The patch of Profilin-2 that this nanobody covers is built mostly from two helices, one near each end of the target chain. Beside them lie a tryptophan on a strand and a few loop residues, including the chain's tail, so the surface offers a mix of aromatic rings, aliphatic side chains and hydrogen-bonding groups.

The target sequence: MSWQSYVDDHLMCEVEGNHLTHAAIFGQDGSVWAQSSAFPQLKPAEIAGINKDFEEAGHLAPTGLFLGGEKYMVVQGEAGAVIRGKKGPGGVTIKKTTQALVFGIYDEPMTGGQCNLVVERLGDYLIESGL

The starting nanobody: QVQLVETGGGLVQPGGSLRLSCTASGFTVDDYIMNWVRQAPGKGLEWLSRIFPGLDFTKYADSVKGRFTISRDNAKNTLYLQMNSLQPDDTAVYFCARQTPFPGRRGSVFDSWGQGTQVTVSS

In silico complex, binder last:
């Protein structure tokens, strides 16, 4: 998979001594462009919910964000651009680009800020490249 | 060692067609975002087209959209630019360029270039 190096080298990379637990790049239709080896298998309804929240900010807040059946509490994101979730000391950042969704899932000791940095940096690169 | 070699340039009459080739060695073209750019006499570089790794996504500058088609032959590790309906304003040196996969950079940054191939459109 030609996108696998972007996941491996630019999402799963070391950020201030820490790493994401899982990472992936999906097409907005739910297709997997690349993912880390243990990335949760997302259900169609979970992808649909994510896309709906990008269209209508706050859609997921009342019910939660689900990834592979695991629930995350939705926290402050960026409407139409970034969804952020928390689960205990870990969480997730989802960055929307023109054609894709970039996922980063973290646990301690990585912080939400470090996850945001690496996920959004790749997302911005893809947007600037036209994806 | 990374190398890019453009071929297929030449003299063509207005309305004509050419196909440029860019053969890569030292890396796999399908693993990188690949670009065509050109430089007309006395002008700066103009970005023309981009093709994405492992995907059927392409992008074009407005100046060439509908006339030029970027493609890739992974078996030959070669990038192509099919240029149709050529006009005198298309006269330039044409380069293929590998885009750096280094997130956090502003703008497109090319880390490898070919020597270029001359295209001249003249009656």
């Amino acid at each position: 998979m030609s996108w696998q190096s972007y996941v491996d080298d630019h999402l799963m990379c070391e950020v201030e001594g820490n790493h994401l637990t899982h990472a992936a790049i999906f097409g907005q239709d739910g297709s997997v462009w690349a993912q880390s080896s243990a990335f949760p298998q997302l259900k169609p309804a979970e992808i649909a919910g994510i896309n709906k929240d990008f269209e209508e900010a706050g859609h997921l807040a009342p019910t939660g964000l689900f990834l592979g059946g695991e629930k995350y509490m939705v926290v402050q994101g960026e409407a139409g651009a970034v969804i952020r979730g928390k689960k205990g000391p870990g969480g997730v950042t989802i960055k929307k680009t023109t054609q894709a969704l970039v996922f980063g899932i973290y646990d301690e000791p990585m912080t939400g800020g470090q996850c945001n940095l690496v996920v959004e940096r790749l997302g911005d690169y893809l947007i600037e490249s036209g994806l | 060692q990374v190398q890019l070699v453009e071929t297929g340039g030449g003299l063509v009459q207005p309305g004509g067609s050419l196909r440029l080739s860019c053969t890569a060695s030292g890396f796999t073209v399908d693993d990188y975002i690949m670009n065509w750019v050109r430089q007309a006499p006395g002008k700066g570089l103009e970005w023309l087209s981009r093709i994405f790794p492992g995907l059927d996504f392409t992008k074009y500058a407005d100046s060439v959209k509908g006339r030029f088609t970027i493609s890739r032959d992974n078996a030959k590790n070669t990038l192509y630019l099919q240029m149709n309906s050529l006009q005198p304003d298309d006269t330039a040196v044409y380069f293929c360029a590998r885009q750096t996969p280094f997130p956090g950079r502003r703008g497109s940054v090319f880390d490898s270039w070919g020597q270029g191939t001359q295209v001249t459109v003249s009656s």

Every structure and every change in binding described here is computed, and none is measured. Residues are numbered sequentially along each chain, not by an antibody scheme. Each mutant is made from, and compared with, the best design so far, which we call the parent sequence.

Once T to R at position 100 is introduced, the predicted interaction with the target weakens sharply. This threonine sits in CDR3, the binder's third binding loop, and hydrogen-bonds through its backbone to target Y125. Arginine has the same backbone groups, yet the mutant cannot be placed reliably on the target. Perhaps the long, charged side chain has no room or reshapes the loop. The threonine stays.

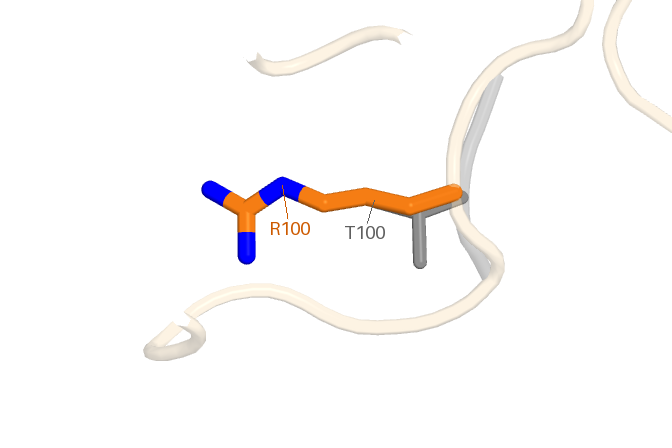
T to R at position 100, with the old side chain gray and the new one orange; target residues are blue in close-ups, but none is near enough to appear here. In every panel, a dashed line is a polar contact in that particular model; the text counts only contacts that most of the models share.

When F to A at position 57 goes into the parent sequence, predicted binding declines steeply. In CDR2, F57 rests against target W33, Q99 and L131. The alanine mutant has no convincing bound arrangement, probably because a methyl group covers too little of this largely hydrophobic patch, and it is discarded.

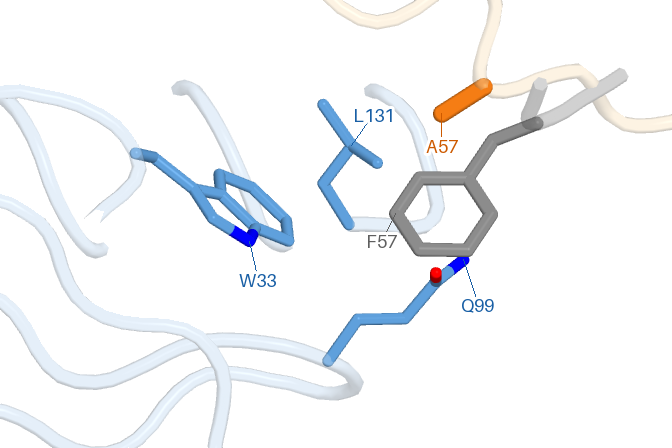
F to A at position 57, with target W33, Q99 and L131.

Under P to L at position 101, the interface is expected to become much weaker. The CDR3 proline lies against target Y6 and makes a backbone hydrogen bond to target H10, whereas leucine leaves the binder's placement uncertain. Proline's ring restricts the backbone, which may hold the loop in shape against the helix. P101 remains.

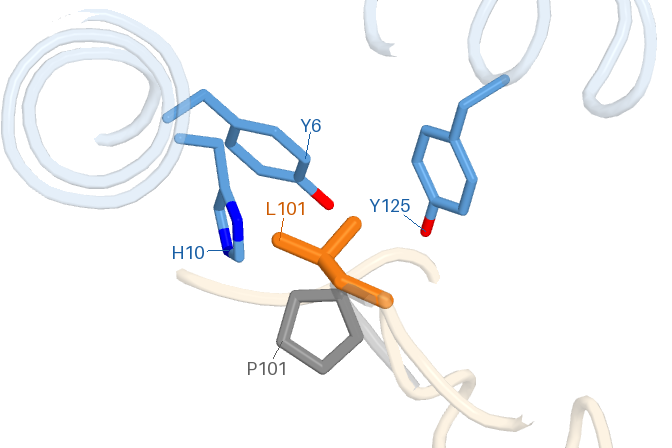
P to L at position 101, overlaid on the parent's pose, with target Y6, H10 and Y125.

The effect of F to K at position 52 is a large drop in predicted binding. F52, in CDR2, covers the target's last three residues, S129, G130 and L131. Lysine trades a flat hydrophobic face for a flexible, charged chain that is probably costly to bury there. No dependable complex emerges, and the parent sequence stands.

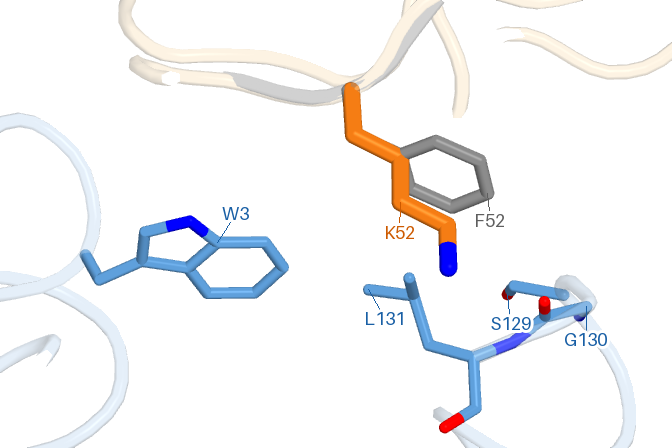
F to K at position 52, overlaid on the parent's pose, with target W3, S129, G130 and L131.

The mutant with G to E at position 54 and G to K at position 104 has far lower computed affinity and is set aside. G54 in CDR2 makes a backbone hydrogen bond to target S2, while G104 in CDR3 only grazes target R121. Either spot might need glycine's small size or backbone freedom, but with two edits and no trustworthy model of the complex, we cannot say which.

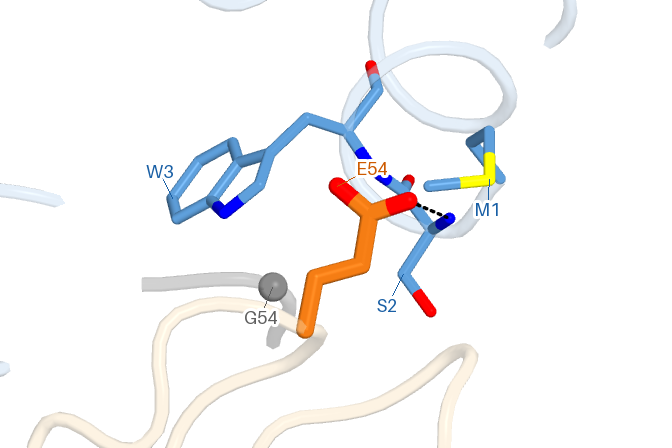
G to E at position 54, with target M1, S2 and W3.

Once V to Y at position 109 is introduced, the modelled interaction strengthens. The CDR3 valine has no lasting contact with the target, and the larger tyrosine just brushes target E128. Elsewhere, binder D30 gains a backbone hydrogen bond to target S2, and binder P103 loses its packing against target H10. These small shifts do not clearly explain the gain. Y109 joins the parent sequence.

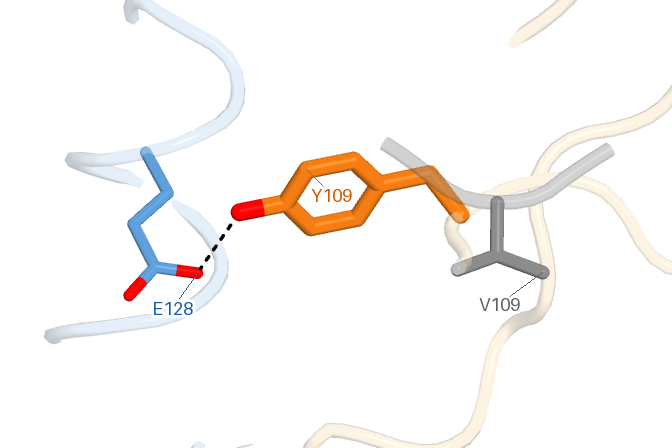
V to Y at position 109, with target E128.

When D to G at position 31 and F to L at position 57 enter together, predicted binding improves, and both are carried forward. Position 31, in CDR1, skims target S2, S5 and Y6 before and after. F57 leans on target L131 in this parent, while leucine makes only glancing contact with target Q99, G130 and L131. Binder D30 also loses its bond to target S2, and binder L55 its packing on target W3. The contacts offer no explanation for the improvement, and neither edit can claim it alone.

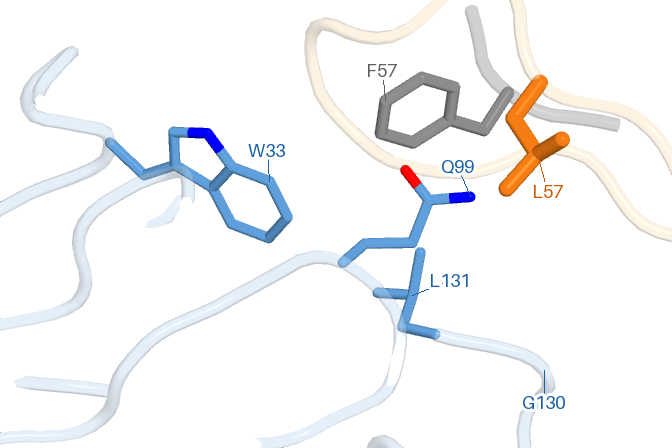
F to L at position 57, with target W33, Q99, G130 and L131.

Under F to L at position 102, the computed interface becomes stronger. The CDR3 phenylalanine packs only against target H10, but leucine reaches target H10, R121, L122 and Y125, bridging both helices. The smaller residue touches more of the target, which suggests that a branched side chain settles where a rigid ring cannot. L102 is kept.

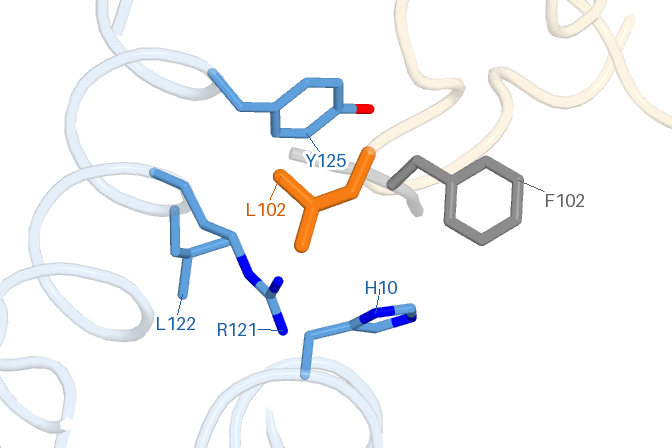
F to L at position 102, with target H10, R121, L122 and Y125.

The combined effect of L to P at position 55, L to I at position 57 and G to E at position 107 is better predicted binding. In CDR2, proline keeps leucine's contact with target W33, and I57 adds W33 to the target Q99 and L131 that L57 meets in this parent. Position 107, in CDR3, has no steady contact either way. Binder G54 gains a backbone hydrogen bond to target W3 and binder K59 bonds to the backbone of target G130, while binder D30 loses a bond to target S2 present in this parent. Proline and isoleucine may stiffen CDR2 in a useful shape, though no edit is isolated. All three pass into the parent sequence.

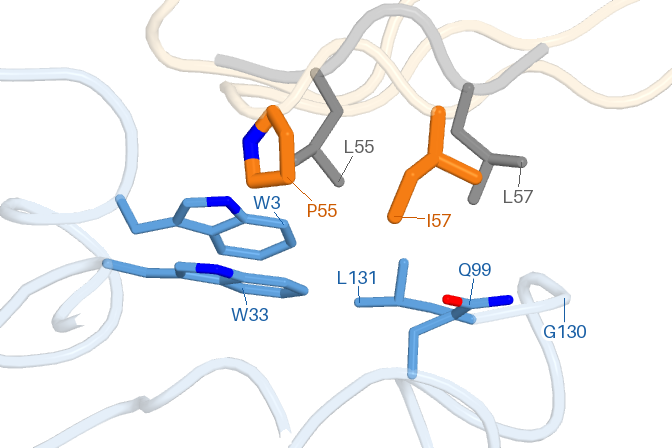
L to I at position 57 and L to P at position 55, with target W3, W33, Q99, G130 and L131.

With L to W at position 102, predicted affinity falls a long way. Tryptophan holds on to target H10 but gives up target R121, L122 and Y125, and binder I33 loses a backbone hydrogen bond to target Y6. This echoes phenylalanine at the same position: a bulky ring seems to fit poorly between the helices. Leucine stays.

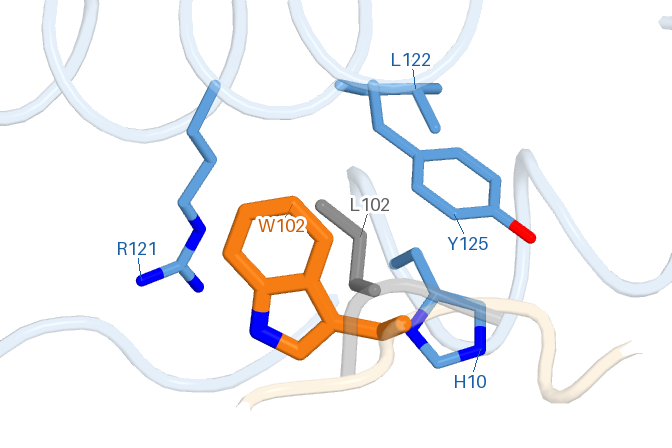
L to W at position 102, with target H10, R121, L122 and Y125.

Once D to Y at position 30 and L to Y at position 102 are introduced, the modelled interaction weakens greatly. In CDR1, Y30 packs against target S2, which aspartate hardly reaches. Y102 retains target R121 and Y125 but loses H10 and L122. Breaking the bridge between the helices is a plausible cause, although Y30 may share the blame. Neither edit is kept.

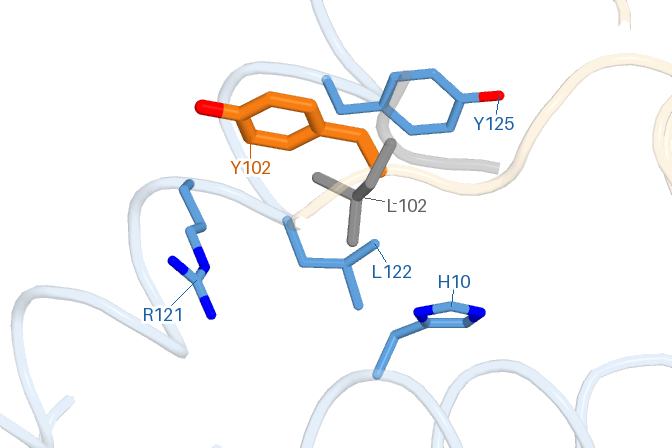
L to Y at position 102, with target H10, R121, L122 and Y125.

When R to N at position 50 goes into the parent sequence, predicted binding holds roughly steady. Both CDR2 residues hydrogen-bond to the backbone of target S129. Asparagine lacks arginine's packing there, and binder K59 loses its bond to target G130, at little apparent cost. A hydrogen-bond donor may matter more here than length or charge. With no clear gain, R50 remains.

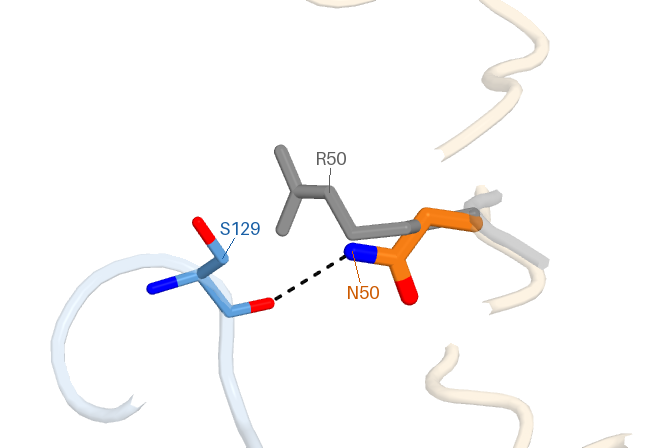
R to N at position 50, with target S129.

Under R to L at position 50, P to S at position 53 and I to V at position 57, all in CDR2, the interface is predicted to become far weaker. L50 touches target L131, but its side chain cannot hydrogen-bond to target S129. S53 still bonds through its backbone to target W3, without proline's packing on target S2 and W3. V57 keeps target W33 and L131 and exchanges target Q99 for W3.

The neighbours shift too. Binder F52 leaves target S129 and G130 and picks up S2 and Y6, while binder I33 gains target L131 and loses its bond to target Y6. The grip on the target's tail appears to be rearranged, but no single edit can be blamed, and all three are dropped.

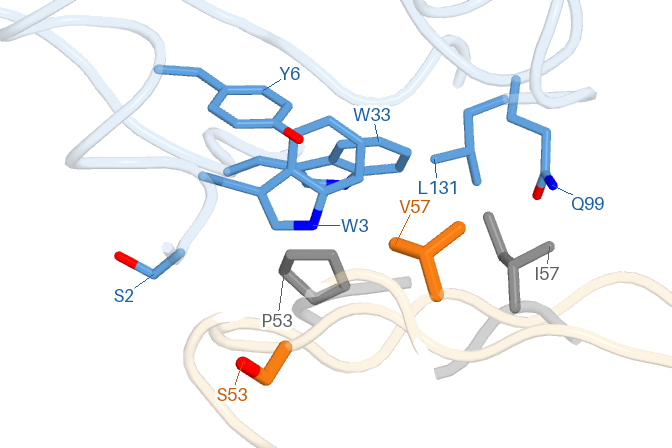
I to V at position 57 and P to S at position 53, with target S2, W3, Y6, W33, Q99 and L131.

The effect of G to D at position 31 and E to G at position 107, both returns to starting residues, is reduced predicted binding. D31 adds only a faint touch of target M1 to those on S2, S5 and Y6, and position 107 still has no steady partner. The losses lie elsewhere: the backbone bonds from binder I33 and G54 to target Y6 and W3, and binder P55's packing on target W33. One or both positions may therefore act indirectly, through loop shape or charge. G31 and E107 stay.

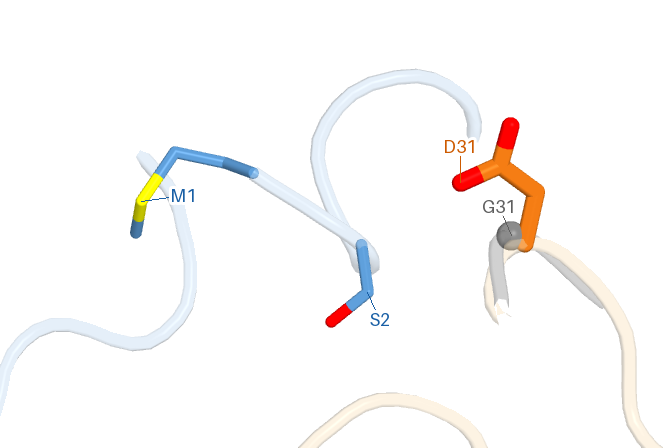
G to D at position 31, with target M1 and S2.

The mutant with D to Y at position 30 and F to H at position 52 has much lower computed affinity and is not taken up. In the parent, D30 barely reaches target S2, while F52 spans target W3, S129, G130 and L131. The mutant has no reliable placement. Histidine may be too polar for that spot, as lysine seems to be, but Y30 is never tested alone and could also contribute.

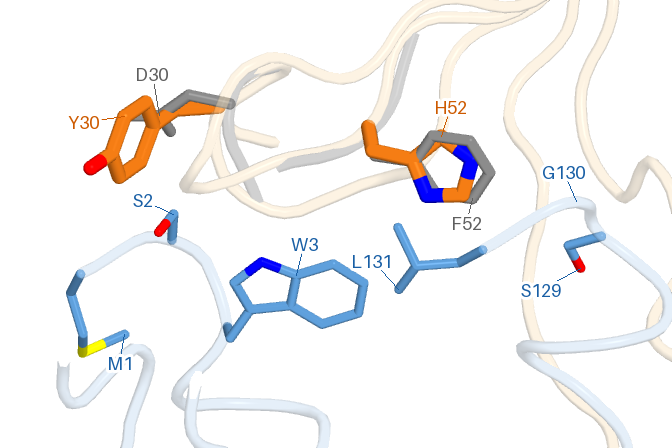
F to H at position 52 and D to Y at position 30, overlaid on the parent's pose, with target M1, S2, W3, S129, G130 and L131.

The best design overall carries D to G at position 31, L to P at 55, F to I at 57, F to L at 102, G to E at 107 and V to Y at 109. It is predicted to bind far better than the starting nanobody, and its interface is modelled with confidence.

Its sequence: QVQLVETGGGLVQPGGSLRLSCTASGFTVDGYIMNWVRQAPGKGLEWLSRIFPGPDITKYADSVKGRFTISRDNAKNTLYLQMNSLQPDDTAVYFCARQTPLPGRRESYFDSWGQGTQVTVSS

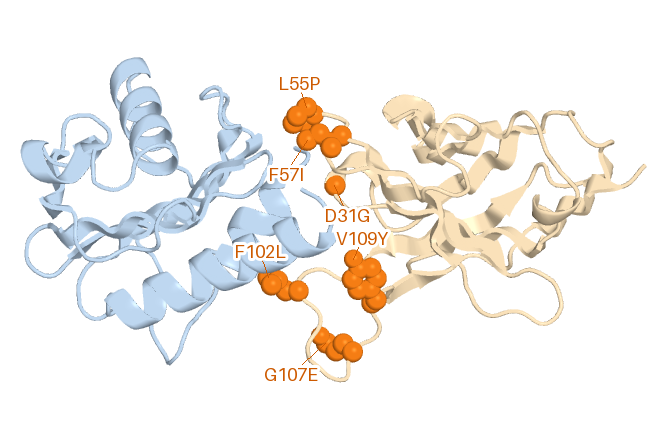
The whole final complex, with the target pale blue, the binder pale orange and the side chains that differ from the start as orange spheres.

So what does Profilin-2 want from a binder? In CDR3, the predictions favor a compact stretch lying across the two helices. Leucine at 102 bridges target H10, R121, L122 and Y125, proline at 101 meets target Y6 and H10, and threonine at 100 offers its backbone to target Y125. Binder I33, Q99 and P103 gather around that same tyrosine.

In CDR2, they favor hydrophobic cover for the target's W3, W33 and tail: phenylalanine at 52, a substantial side chain such as isoleucine at 57 and, on evidence from combined edits only, prolines at 53 and 55. Hydrogen bonds from binder G54, K59 and position 50, where arginine or asparagine serves, complete the patch. At the margins, tyrosine at 109 is favored, as is the pairing of G31 and E107, for reasons the contacts leave open.

The same predictions argue against aromatic rings at 102, arginine at 100, leucine at 101, alanine at 57 and lysine, or possibly any polar residue, at 52. They also advise against replacing both glycines at 54 and 104 with long, charged side chains.